# Antibody Fv variants against a Clostridium DUF4911 protein

The target is a DUF4911 domain-containing protein from Clostridium.

Target sequence: MSEYRLDIPGNINLSDYSSIHDYMGIISQNDRFTITSRMKNSEEMKILCEMLENNSFTIVTQGDTQNGEYYITSQKER

Starting Fv, numbered sequentially along each chain: VH: QVQLVQSGAEVKKPGASVKVSCKASGYTFTFLIMHWVRQAPGQGLEWVGWILVRIDKPFYAQKFRGRVTMTRDTSISTAYMELSRLRSDDTAVYYCARGEWKGGGSIPPYWGRGTLVTVSS VL: QAVLTQPPSVSGAPGQRVTISCTGSSSNIGAGNYVHWYQQLPGTAPKLLIYGNSNRPSGVPDRFSGSKSGTSASLAITGLQAEDEADYYCQSEDNSLKAFVFGGGTQLTVL

Every structure and outcome here is a computed prediction of the interface, and none is a laboratory measurement.

## Step 1: VH L52D + VL E93Y

VH L52D + VL E93Y is strongly disfavored by the calculation, leaving the starting design as the incumbent. VH Leu52 normally rests against target Tyr17 and His21, while VL Glu93 lies against target Asn13 and Leu14 and hydrogen-bonds to Ser15 and the Leu14 backbone. The variant cannot be placed reliably, and the two effects cannot be separated.

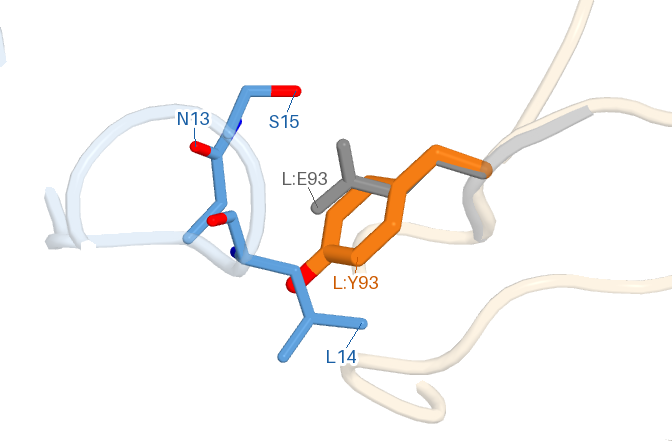
VL E93Y overlaid on the earlier pose, with the old side chain gray, the new one orange, and target Asn13, Leu14 and Ser15 blue. Only one of the repeated predictions is pictured each time, with dashes for its possible hydrogen bonds; the text goes by what most predictions agree on, which may be fewer bonds.

## Step 2: VH L52E

The calculation strongly disfavors VH L52E. Leucine's contacts with target Tyr17 and His21 give way to an uncertain pose. A carboxylate is costly to strip of water and is probably a poor partner for these rings.

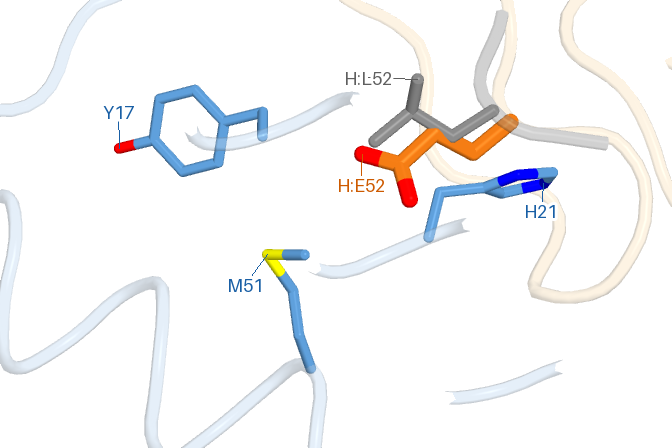
VH L52E overlaid on the earlier pose, near target Tyr17, His21 and Met51.

## Step 3: VH L52H

VH L52H is also heavily disfavored, and no dependable pose emerges. Histidine is usually uncharged, which suggests that the surface at target Tyr17 and His21 selects for leucine's shape or nonpolar character.

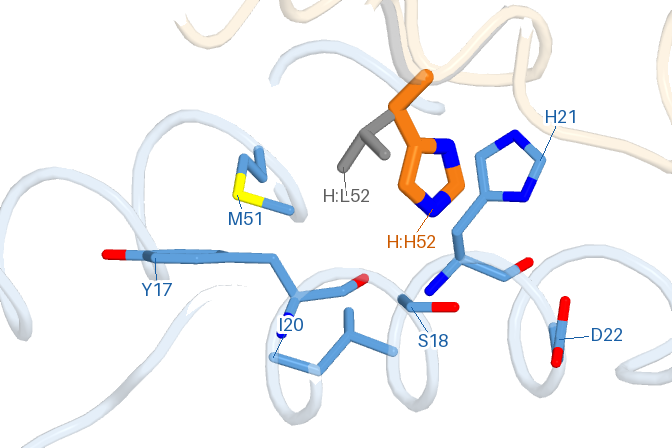
VH L52H overlaid on the earlier pose, near target Tyr17, Ser18 and His21.

## Step 4: VH I33Y

VH I33Y is strongly favored and becomes the incumbent. Isoleucine at this CDR-H1 position touches target Ser18 and His21. Tyrosine keeps both and reaches along the helix to Asp22, with which it forms a hydrogen bond. Engaging that aspartate may explain the gain. Nearby, VH Leu52 picks up target Ser18 and VH Phe59 picks up target Ile47, while VH Arg54 loses target Met24.

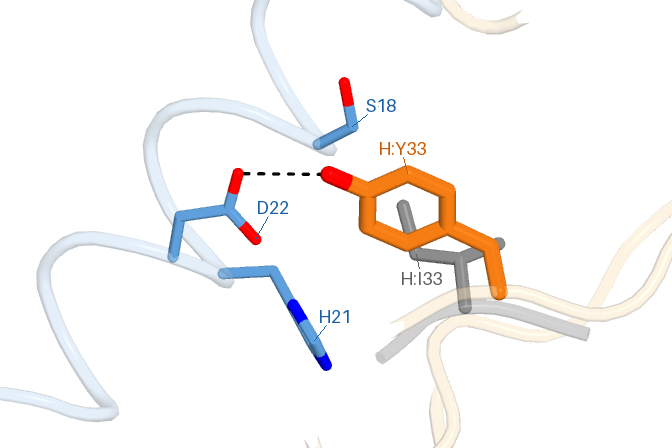
VH I33Y with target Ser18, His21 and Asp22.

## Step 5: VH Y33R

Against the new incumbent, VH Y33R is strongly disfavored. Arginine could in principle pair with target Asp22, but the complex is no longer confidently placed. A flexible, charged chain may be unable to replace the ring's packing against target Ser18 and His21.

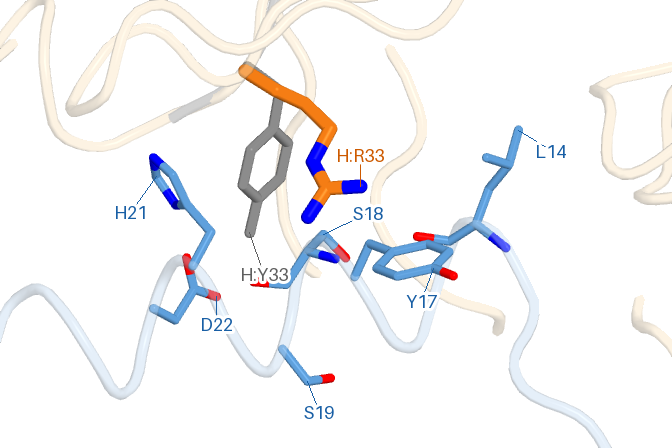
VH Y33R overlaid on the earlier pose, near target Ser18, His21 and Asp22.

## Step 6: VL E93W + VL N95Y

The CDR-L3 pair VL E93W + VL N95Y is disfavored by a wide margin. In the incumbent, VL Glu93 hydrogen-bonds to the target Ser15 side chain and the backbone of Leu14 and Ser15, while VL Asn95 only grazes target Asn13. The variant has no reliable pose. Losing the glutamate's bonds is a plausible cause, though either ring could contribute.

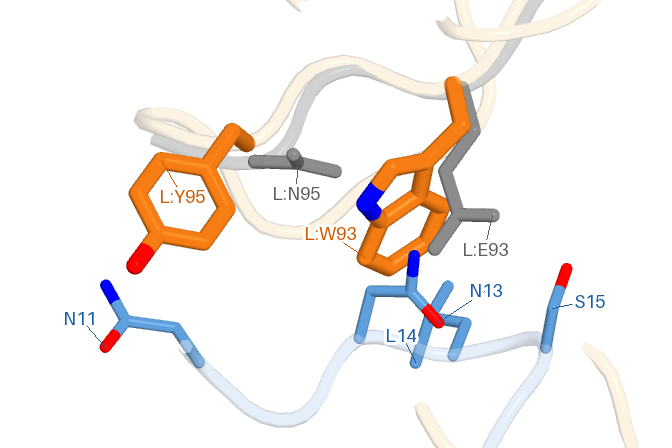
VL E93W + VL N95Y overlaid on the earlier pose, near target Asn11, Asn13, Leu14 and Ser15.

## Step 7: VH W101T

The calculation favors VH W101T, which is carried forward. Tryptophan at this CDR-H3 position leans on target Ser15, whereas threonine hydrogen-bonds to target Ser18 and Asp22. Its hydroxyl seems to suit this polar stretch of helix.

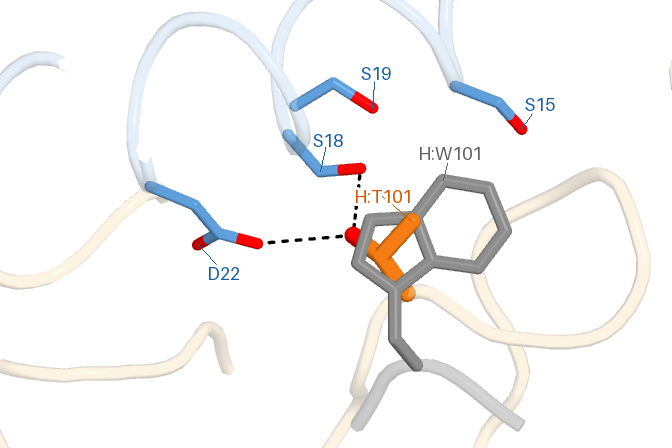
VH W101T with target Ser15, Ser18, Ser19 and Asp22.

## Step 8: VL E93I

VL E93I is strongly disfavored, and its pose is uncertain. An isoleucine side chain cannot reproduce glutamate's hydrogen bonds to target Leu14 and Ser15. These residues begin a helix, where exposed backbone NH groups probably make a carboxylate especially welcome.

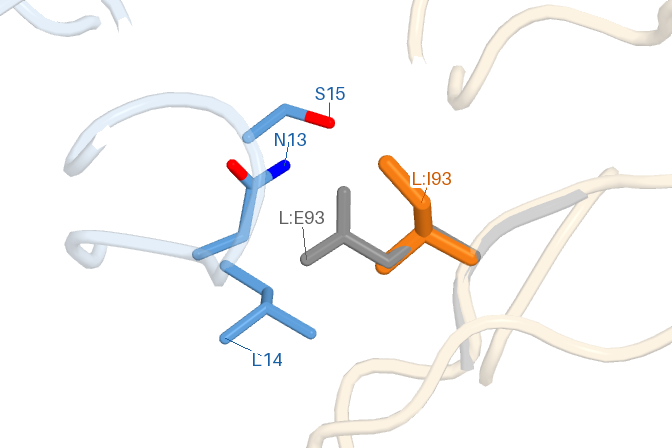
VL E93I overlaid on the earlier pose, near target Asn13, Leu14 and Ser15.

## Step 9: VH R54N + VH F59L

Together, VH R54N + VH F59L are heavily disfavored. In the incumbent's CDR-H2, Arg54 touches target His21 and Gly25 and makes a backbone hydrogen bond to His21, while VH Phe59 covers target Leu14, Tyr17 and Ile47. The new asparagine only brushes the target's Asn54 and Asn55, and the leucine hardly reaches target Leu14.

The pose shifts, taking VH Leu52 off target Tyr17, Ser18 and His21. VH Leu32, Ile55 and Lys57 now meet target His21, Glu50 and Ile47, respectively, apparently without making up the loss. Neither substitution can be singled out here.

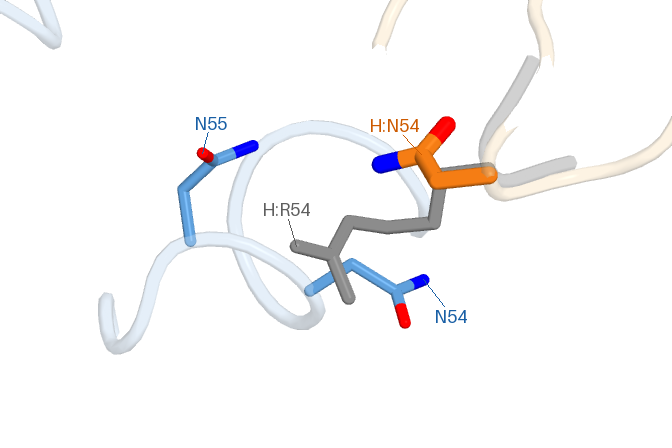
VH R54N with target Asn54 and Asn55, the old binder overlaid on the new pose.

## Step 10: VH L52H

With VH Tyr33 and Thr101 in place, VH L52H remains strongly disfavored. Leucine now contacts target Tyr17, Ser18 and His21, and histidine again yields no trustworthy pose. The gains elsewhere do not appear to make this position more tolerant.

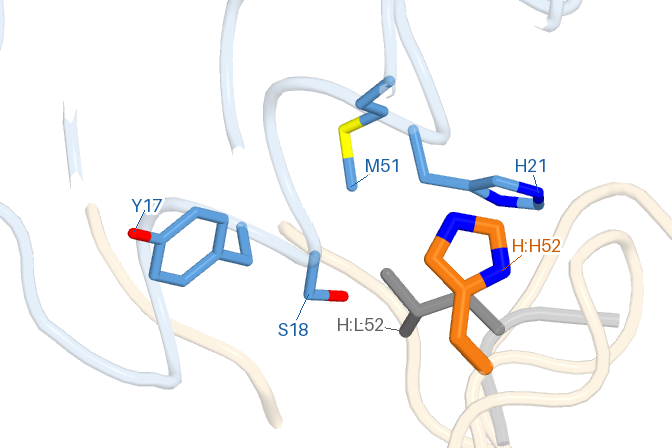
VH L52H with target Tyr17, Ser18, His21 and Met51.

## Step 11: VL E93N

The calculation strongly disfavors VL E93N. Asparagine only skims target Asn13, Leu14 and Ser15, without glutamate's hydrogen bonds, and VH Leu52 loses target Ser18. Polarity alone seems insufficient, so glutamate's reach, its charge or both probably matter.

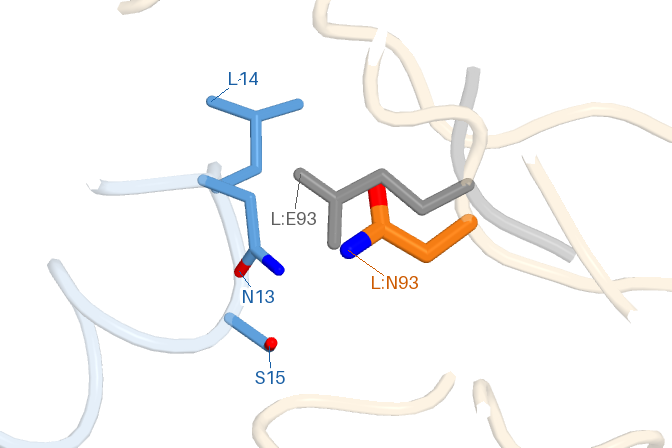
VL E93N with target Asn13, Leu14 and Ser15.

## Step 12: VH S106Y

VH S106Y is sharply disfavored. Serine at this CDR-H3 position makes a backbone hydrogen bond to target Ser15, whereas tyrosine holds no consistent target contact. The larger side chain may keep the loop from sitting where that bond can form.

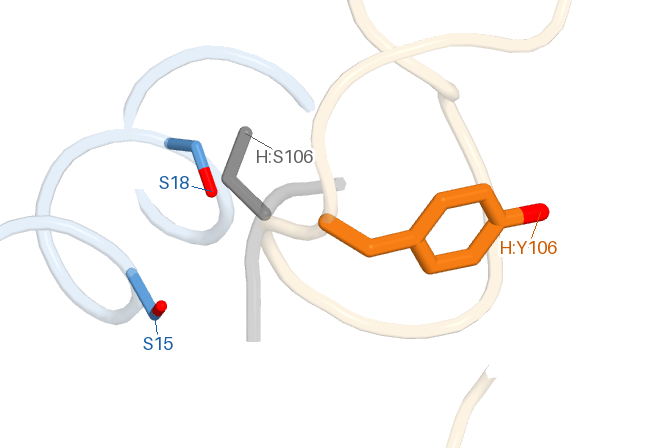
VH S106Y with target Ser15 and Ser18.

## Step 13: VH L32H

The calculation is essentially indifferent to VH L32H, so the incumbent keeps leucine. Both side chains only graze target His21, consistent with a CDR-H1 position at the edge of the interface.

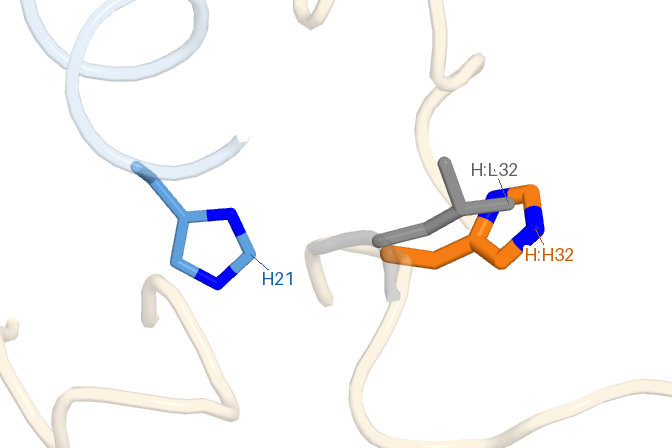
VH L32H with target His21.

## Step 14: VH Y33M + VH E100L

VH Y33M + VH E100L is strongly disfavored. Methionine loses tyrosine's hold on target Asp22 and scarcely touches Ser18 and His21, while VH Leu52 loses target Ser18. VH position 100 has no stable target contact before or after, but it could influence the shape of CDR-H3, so methionine cannot take sole blame.

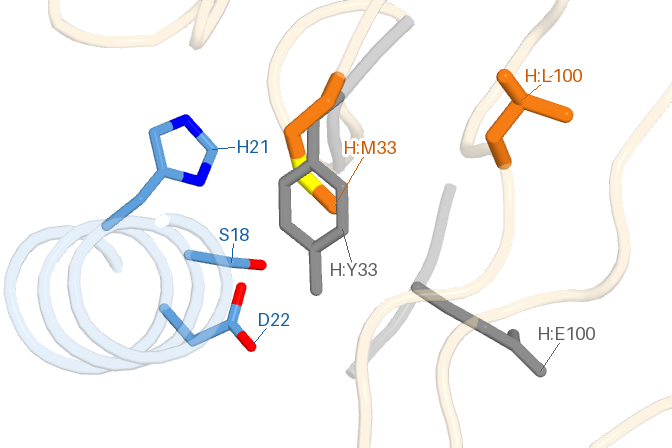
VH Y33M + VH E100L with target Ser18, His21 and Asp22.

## Step 15: VH Y33L

VH Y33L comes out about neutral, and tyrosine stays. Leucine keeps only the contact with target Ser18, giving up His21 and Asp22, and VH Leu52 loses target Ser18. VH Thr101, already hydrogen-bonded to target Asp22, now also packs against it. This may compensate, making the tyrosine's hydrogen bond dispensable in this background.

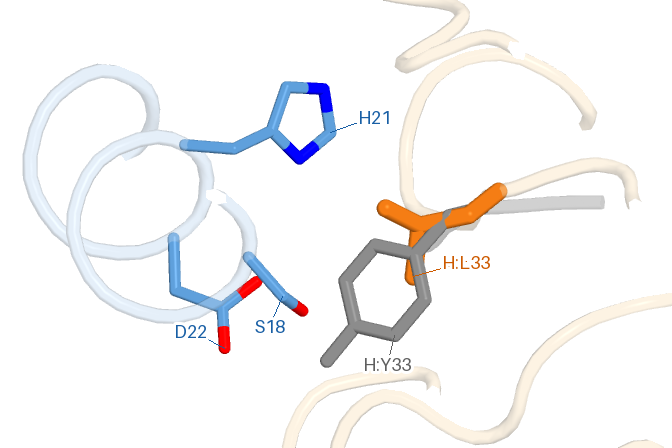
VH Y33L with target Ser18, His21 and Asp22.

## Step 16: VH F59M

VH F59M is disfavored by a large margin. Methionine retains target Leu14 and Tyr17 but misses Ile47, and VH Leu52 again loses target Ser18. These modest changes do not fully explain the drop, though a rigid ring may fill the hydrophobic patch better than a flexible chain.

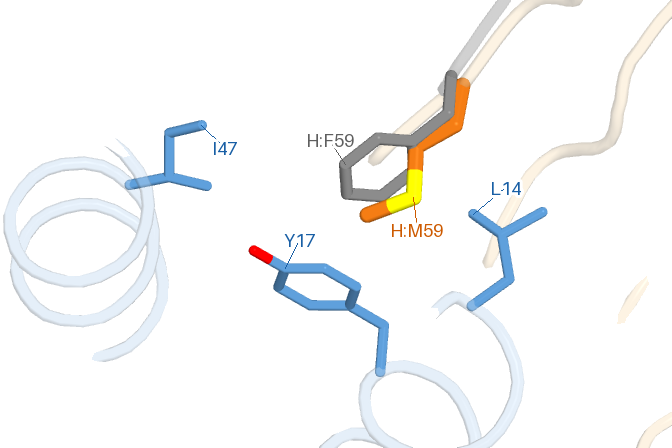
VH F59M with target Leu14, Tyr17 and Ile47.

## Step 17: VH I55V + VH T101Y

VH I55V + VH T101Y is favored and becomes the incumbent. In CDR-H2, valine keeps isoleucine's contacts with target His21 and Asn55 and trades Met51 for Met24. In CDR-H3, tyrosine exchanges threonine's hydrogen bonds to target Ser18 and Asp22 for packing against Ser15 and Ser19. The contacts do not reveal which substitution supplies the gain.

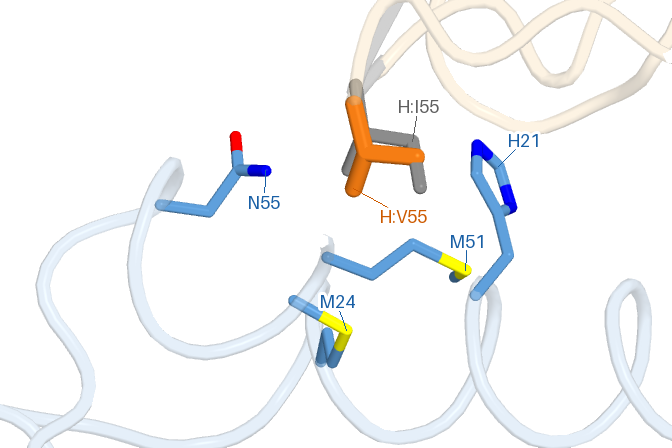
VH I55V with target His21, Met24, Met51 and Asn55.

## Final design

The best design carries VH I33Y + VH I55V + VH W101Y relative to the start. It is strongly favored over that design, and its interface is predicted with confidence.

Final sequence: VH: QVQLVQSGAEVKKPGASVKVSCKASGYTFTFLYMHWVRQAPGQGLEWVGWILVRVDKPFYAQKFRGRVTMTRDTSISTAYMELSRLRSDDTAVYYCARGEYKGGGSIPPYWGRGTLVTVSS VL: QAVLTQPPSVSGAPGQRVTISCTGSSSNIGAGNYVHWYQQLPGTAPKLLIYGNSNRPSGVPDRFSGSKSGTSASLAITGLQAEDEADYYCQSEDNSLKAFVFGGGTQLTVL

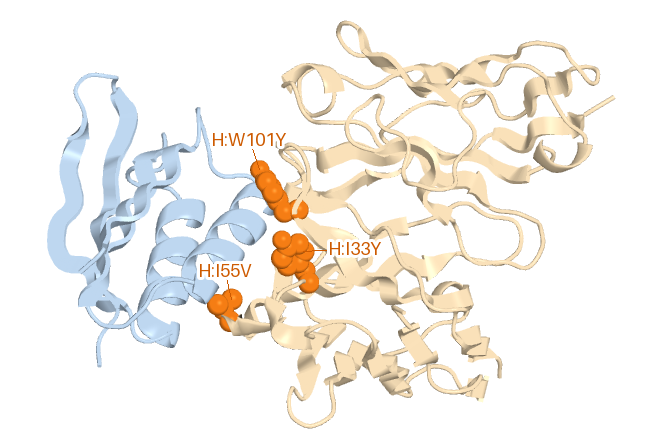
The final complex, with the target pale blue, the binder pale orange and side chains that differ from the start as orange spheres.

## What the predictions favor

The favored interface follows the target helix from Leu14 to Gly25. At its start, the predictions prefer glutamate at VL 93, hydrogen-bonded to target Leu14 and Ser15, and a small serine at VH 106. Along its face they prefer nonpolar packing, with VH Leu52 against target Tyr17, Ser18 and His21, and the VH Phe59 ring across target Leu14, Tyr17 and Ile47. VH Trp47, VH Trp50 and VL Phe100 also surround target Leu14, and VL Lys98 forms a salt bridge with target Glu44, although these four are untested.

Contact with target Asp22 appears useful. Tyrosine at VH 33 provides it, and leucine does about as well when VH Thr101 covers that aspartate. VH 101 accepts threonine or, alongside VH Val55, tyrosine, and peripheral VH 32 tolerates histidine.

The predictions argue against acidic residues or histidine at VH 52, replacing VL Glu93, arginine at VH 33, methionine at VH 59 and a bulky ring at VH 106.